# Side-chain preferences of a minibinder against a Verrucomicrobiaceae ester cyclase

The surface that this minibinder covers on an ester cyclase from Verrucomicrobiaceae combines aromatic, leucine and methionine side chains with the backbone of a glycine-rich loop.

Target sequence: MSTLTPSEVSRLWFGDMWNKRDTGLVRELMAPDAIGTFEGGMTMVGPDGFIEFQKSFLEAVPDLKVELLKSVTEGDDVCVHWRGSGLHCGAGLGCAPSGKQIEFQGVTWLTVKNGQIVAGQDFWNLGGLMQHLAE

Starting binder, 82 residues: MSALRRSYERFRDAVEENEDELSDANLAVYNELLEETKKYLDENDDDDDDTSPQAPALIFKLKSAYYPVIAVAIRIRRRRRQ

This is the structural model for those sequences.
């Protein structure tokens, strides 16, 4: 049985996991002790924290679509340039629903071992997005 | 002091200092977030925050909302100096 490569994990993560809202994939693809770091420096451990974060985000942008634009892999690492888009019609991001169609981009660095994410770091312009949404 | 409590107190103080300048719709959501976080903090030990699945999502929302609140404060201070 072949183990998923970092590239294969990233394609599932930024594809079916996000776009089909597949929380089962979160538990399959993310190690139980994986350390995730959000933009702004908050860390979380394990898939349940990610699932709660994802739920909150999807409350704010229920039609969110995520697109993998480009990725670069070296060893156990994959670095993904992605785009997100959708309608901001809920409060799950921390401000009142703006009614705005949004598009935003970022980079996520994943470390994958034995077919599972063991660490992840997000880089995106959350501050700019939130200022736009809360105007 | 836990990361969640620090994020909560920082956001609470920013909202209180600037509430007259915030929209009613945003202020209602900010106050609801503050109430939810306060309830969580009152019900949970600070030492347990690192393992709780709810804390990262609350911190994300607090930090996300902090940006626009501070941006308002900066814009108001700049206008008053002109």
């Amino acid at each position: 049985m072949s183990t998923l490569t970092p590239s294969e994990v990233s394609r599932l993560w930024f594809g079916d996991m996000w776009n089909k809202r597949d929380t089962g994939l979160v538990r399959e693809l993310m190690a139980p002790d994986a350390i995730g770091t959000f933009e702004g420096g908050m860390t979380m451990v394990g898939p349940d924290g990610f699932i709660e974060f994802q739920k909150s985000f999807l409350e704010a942008v229920p039609d969110l679509k995520v697109e993998l634009l480009k990725s670069v892999t070296e060893g156990d690492d994959v670095c993904v340039h992605w785009r997100g888009s959708g309608l901001h019609c809920g409060a799950g991001l921390g401000c009142a629903p703006s009614g705005k169609q949004i598009e935003f981009q970022g980079v996520t660095w994943l470390t994958v071992k034995n077919g599972q994410i063991v660490a992840g770091q997000d880089f995106w312009n959350l501050g700019g997005l939130m200022q736009h949404l809360a105007e | 002091m836990s990361a969640l409590r620090r994020s909560y107190e920082r956001f609470r103080d920013a909202v209180e200092e600037n509430e007259d300048e915030l929209s009613d719709a945003n202020l209602a959501v900010y106050n609801e977030l503050l109430e939810e976080t306060k309830k969580y903090l009152d019900e949970n030990d600070d030492d347990d925050d690192d393992t709780s699945p709810q804390a990262p999502a609350l911190i994300f929302k607090l930090k996300s909302a902090y940006y626009p609140v501070i941006a308002v404060a900066i814009r108001i201070r700049r206008r008053r100096r002109q």

Binder helix 2 lies along the target's A91–A96 loop. Helix 3 runs from target M42 and M44, past F53, F57 and L126, to M130 and A134. All structures and binding effects described here are computed rather than measured. Each candidate introduces binder mutations into the parent, the best design so far, and is compared with it.

## 1. I59L/K61Q/Y67H

I59L/K61Q/Y67H is predicted to diminish binding. In helix 3, L59 still meets target M42, while Q61 trades contact with target G94 for a hydrogen bond to S56. H67 loses target L126, and that lost nonpolar packing may outweigh the new bond.

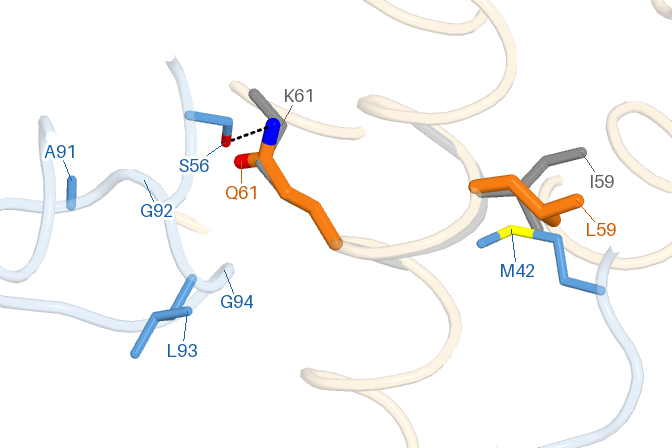
K61Q and I59L near target M42, S56 and G92, with old side chains gray, new ones orange and target residues blue. The close-ups each come from a single predicted structure, whose polar contacts are dashed; the description keeps to bonds found in a majority of the models.

## 2. F60Y/K61S/P68D

F60Y/K61S/P68D ranks far lower than the parent and yields no reliable binding geometry. The parent's F60 sits among target F38, F53, F57, L93, W124 and L126, and its P68 against M130 and A134. Burying a hydroxyl and a charge at these nonpolar sites is probably costly.

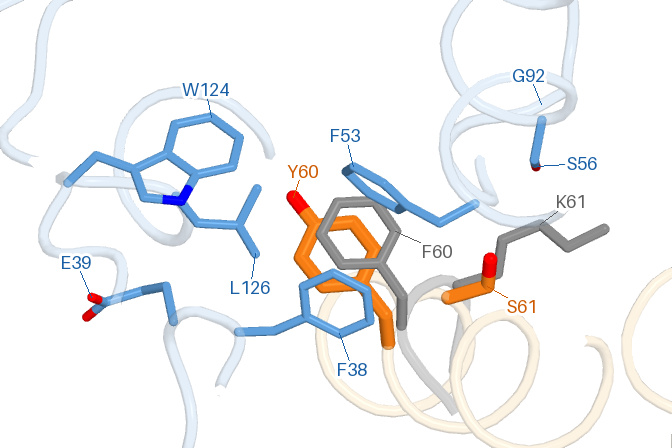
F60Y and K61S, overlaid on the parent's pose, near target F53, G92 and W124.

## 3. A25V/P56E

With A25V/P56E, predicted affinity decreases sharply. In the parent, A25 only grazes target A96, and P56 rests on target M44. The candidate cannot be placed confidently, so crowding by valine and an unfavorable charge both remain possible explanations.

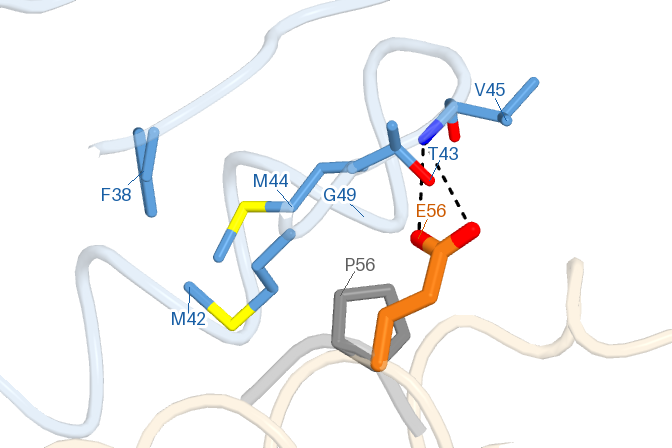
P56E beside target M42, T43 and M44.

## 4. P56L/K61R

P56L/K61R makes the modelled interaction much weaker. L56 reaches target M42 as well as M44, but R61 only brushes the loop against which lysine rested. Binder F60 also loses target F57 and W124, suggesting that the larger neighbors disturb its seating.

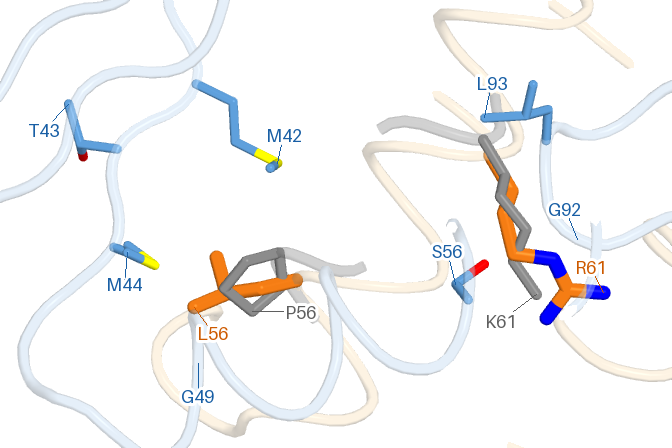
P56L and K61R with target M42, M44, S56 and G92.

## 5. P53A/A57V/F60Q

P53A/A57V/F60Q is expected to reduce affinity greatly. The parent's P53 and A57 touch target D48 and E52, respectively, but no dependable structure shows their replacements. Putting polar glutamine into the hydrophobic pocket occupied by binder F60 is a plausible cause.

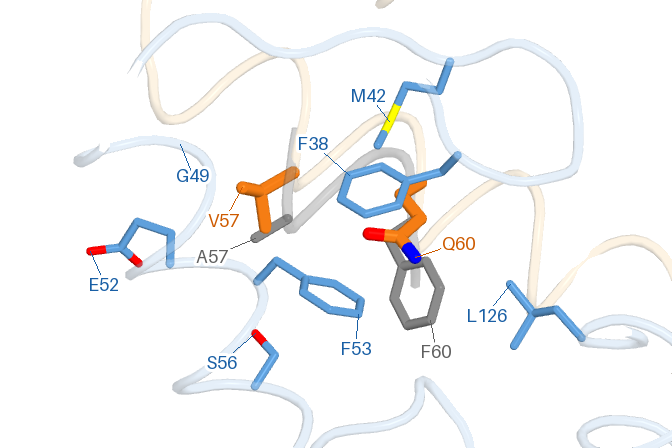
F60Q and A57V near target F38, E52 and F53.

## 6. V29A/Y67E

Predicted affinity is essentially unchanged by V29A/Y67E, and the parent stays. A29 keeps target C95 and A96 but loses A91, while E67 keeps target G127 but loses L126. Both lost contacts appear dispensable here, which weakens the case against Y67H in candidate 1.

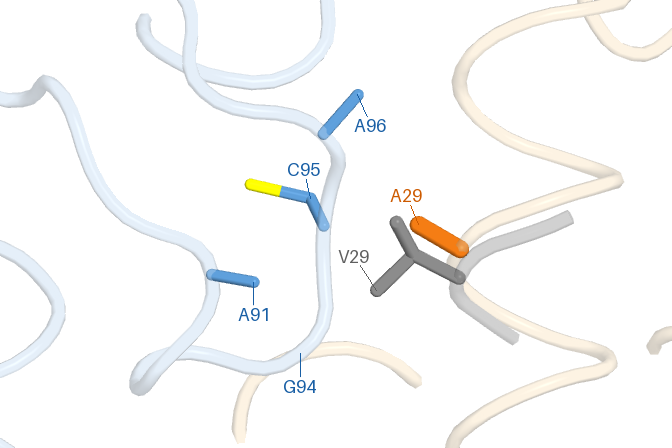
V29A against target A91, C95 and A96.

## 7. P56E/P68T

P56E/P68T ranks about level with the parent and is not retained. E56 preserves contact with target M44. T68 adds target C95, a gain perhaps offset as binder N26 loses its hydrogen bond to target A134 and packing on G94 thins. Tolerance of P56E casts suspicion on A25V in candidate 3, unless P68T compensates here.

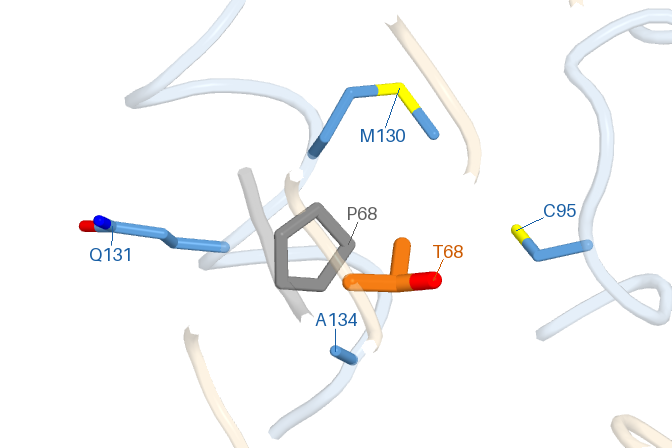
P68T among target C95, M130 and A134.

## 8. P53Y/F60Y/K63M

The modelled interaction gets weaker with P53Y/F60Y/K63M. Y60 stays in the pocket but loses target F38 and W124, possibly shifting to accommodate its hydroxyl. Neither Y53 nor M63 makes lasting contact, so packing on target D48 and a hydrogen bond to the target G40 backbone also disappear.

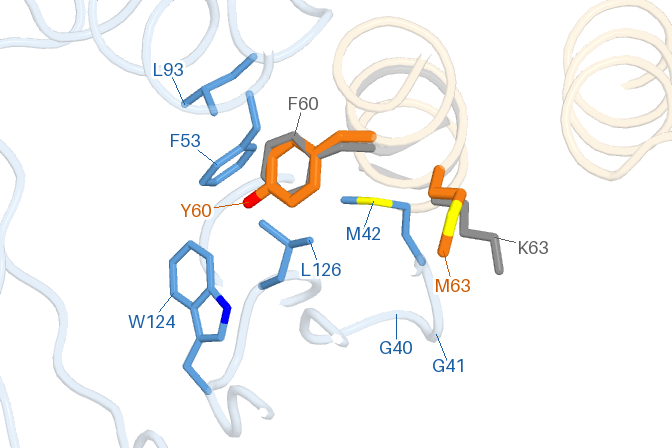
F60Y and K63M near target G40, F53 and W124.

## 9. I59V/S64F

A large decrease in predicted affinity follows I59V/S64F, and the binder's placement becomes uncertain. The parent's small S64 fits against target L126 and M130, where phenylalanine may lack room. Shortening binder I59 could also loosen packing on target M42.

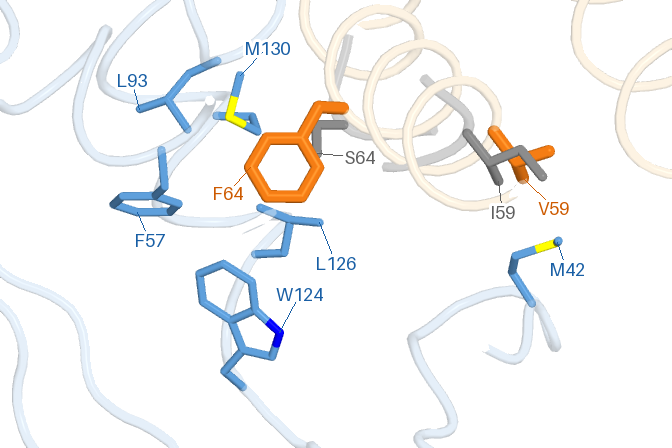
S64F and I59V with target M42, L126 and M130.

## 10. P56L/F60V

P56L/F60V is predicted to diminish binding severely, leaving no trustworthy model of the complex. Valine is hydrophobic but probably too short to replace the ring beside target F53 and L126. P56L, also present in candidate 4, may contribute.

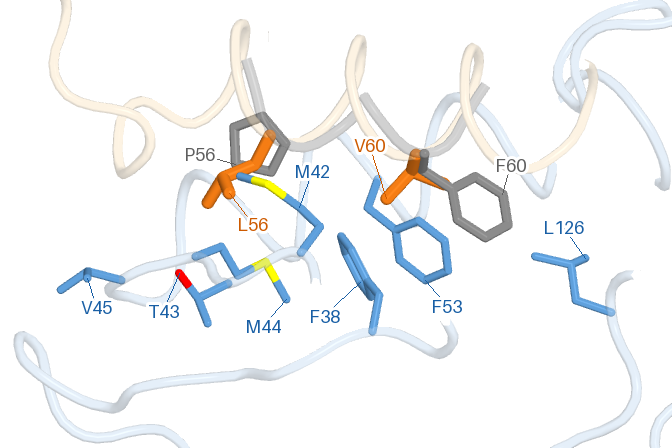
F60V and P56L, overlaid on the parent's pose, near target M44, F53 and L126.

## 11. Y30R/P53M

Y30R/P53M ranks much lower, and its contacts cannot be assigned reliably. In the parent, Y30 of helix 2 covers target G94 and C95. Flexible, charged arginine may cover that loop poorly, while removing proline may loosen the binder loop near target D48.

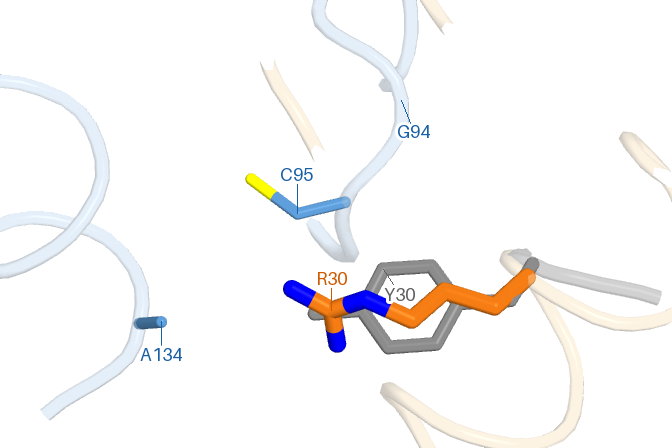
Y30R beside target G94, C95 and A134.

## 12. N26Y/P53A/Y67R

For N26Y/P53A/Y67R, predicted affinity decreases steeply, with no convincing bound arrangement. The parent's N26 hydrogen-bonds to the backbone of target A96 and A134, a bridge that bulky tyrosine is unlikely to reproduce. Its effect cannot be separated from those of the other mutations.

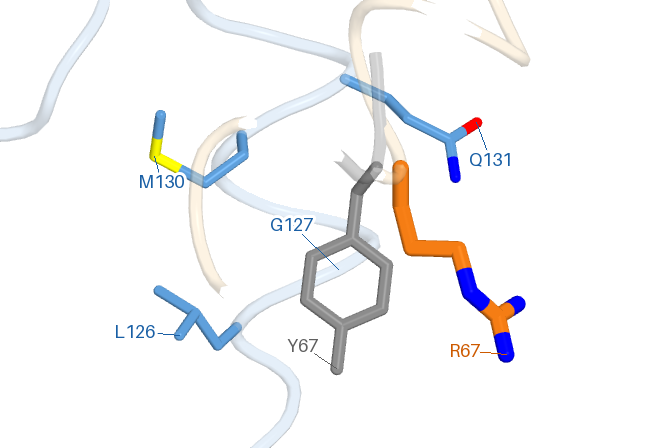
Y67R, overlaid on the parent's pose, near target L126, G127 and M130.

## 13. P68F/I74K

P68F/I74K is predicted to boost binding and becomes the parent. F68 keeps target M130 and A134 and adds C95 and L133, apparently filling nonpolar space that proline left open. K74 has no persistent target contact, so F68 is the likelier contributor. Binder Y30 and R75 also gain hydrogen bonds to the backbone of target G94 and A134, respectively, while binder N26 loses its bond to A134.

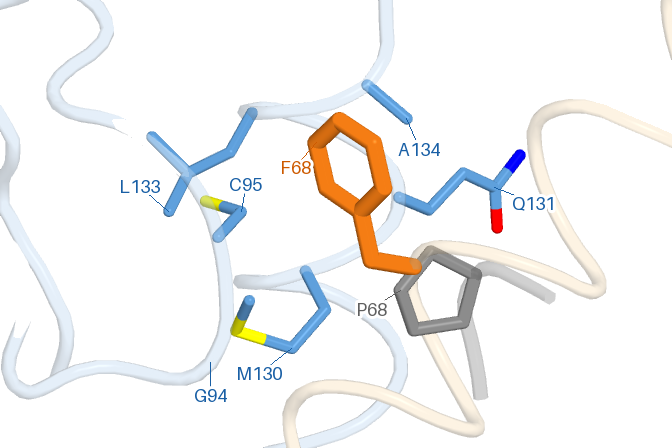
P68F among target C95, M130, L133 and A134.

## 14. Y30F/K39D/A57V

Y30F/K39D/A57V is expected to enhance affinity, and all three mutations are carried forward. V57 keeps target E52 and reaches F53, plausibly extending the hydrophobic cluster around binder F60. F30 gives up the hydrogen bond to target G94 but still lies against G94 and C95. Position 39 engages the target neither before nor after, so contacts do not explain any part it plays.

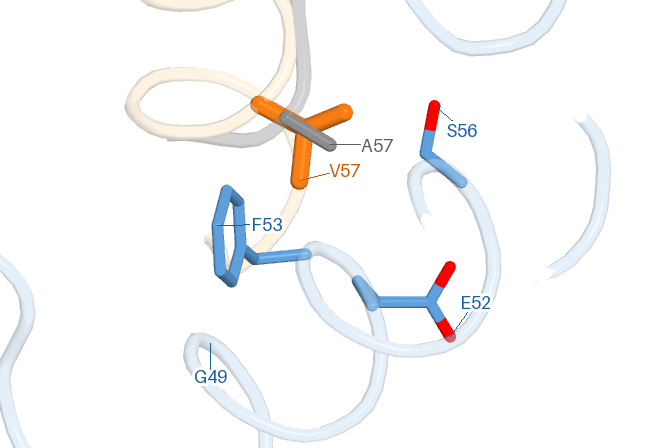
A57V beside target E52, F53 and S56.

## 15. K63E/S64A/R75K

K63E/S64A/R75K leaves the modelled interaction about as strong, and the parent is kept. A64 fits against target L126 and M130 as serine does, and K75 preserves the hydrogen bond to target A134. E63 makes no stable contact, probably at little cost because K63 only skims the target in this parent.

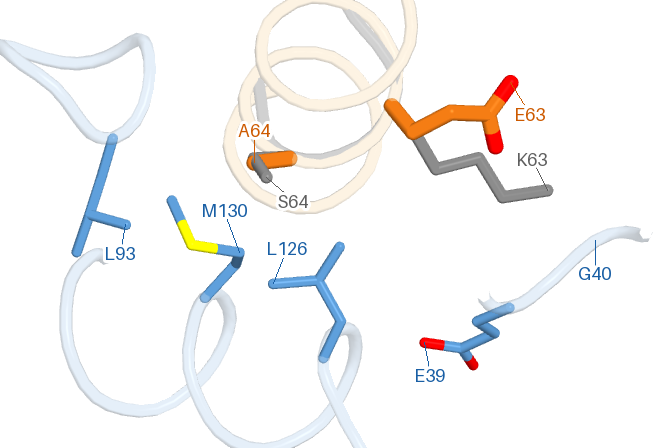
S64A and K63E near target E39, G40, L126 and M130.

## 16. N26E/S64N/F68N

With N26E/S64N/F68N, the modelled interaction gets far weaker. N68 retains target C95 but loses M130, L133 and A134. E26, whose charged side chain cannot donate a hydrogen bond, loses the link to the target A96 backbone. A new bond from N64 to the target L93 backbone seems insufficient compensation.

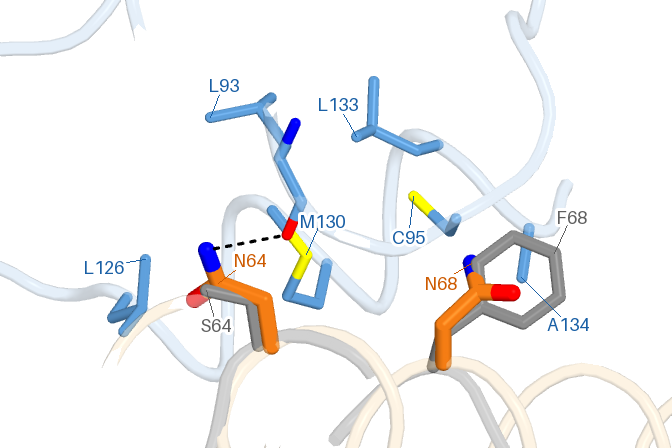
F68N and S64N with target L93, C95, M130 and L133.

## What the target wants from a binder

Candidate 14 is the best design overall. It carries Y30F/K39D/A57V/P68F/I74K, ranks far higher than the start and has a confidently predicted interface.

Final sequence: MSALRRSYERFRDAVEENEDELSDANLAVFNELLEETKDYLDENDDDDDDTSPQAPVLIFKLKSAYYFVIAVAKRIRRRRRQ

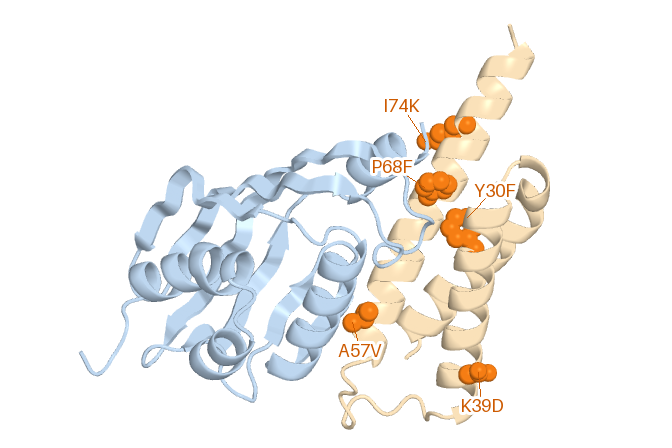
The final complex, with the target pale blue, the binder pale orange and side chains that differ from the start as orange spheres.

The predictions favor a hydrophobic face on binder helix 3: F60 in the pocket around target F53, F57 and W124, valine beside it at 57, and F68 spanning target C95, M130 and L133. Position 64 suits a small residue, serine or alanine. On helix 2, they favor an aromatic ring at 30 against the target loop, with N26 bonding to the backbone of target A96. Binder positions 29, 63 and 67 appear more permissive, and either arginine or lysine serves at 75.

Candidates rank lower when they replace F60, enlarge position 64, put aspartate or asparagine at 68, or give up N26 or the ring at 30. Those with valine at 25 or leucine at 56 also rank lower. Because every candidate combines mutations, these individual preferences remain inferences.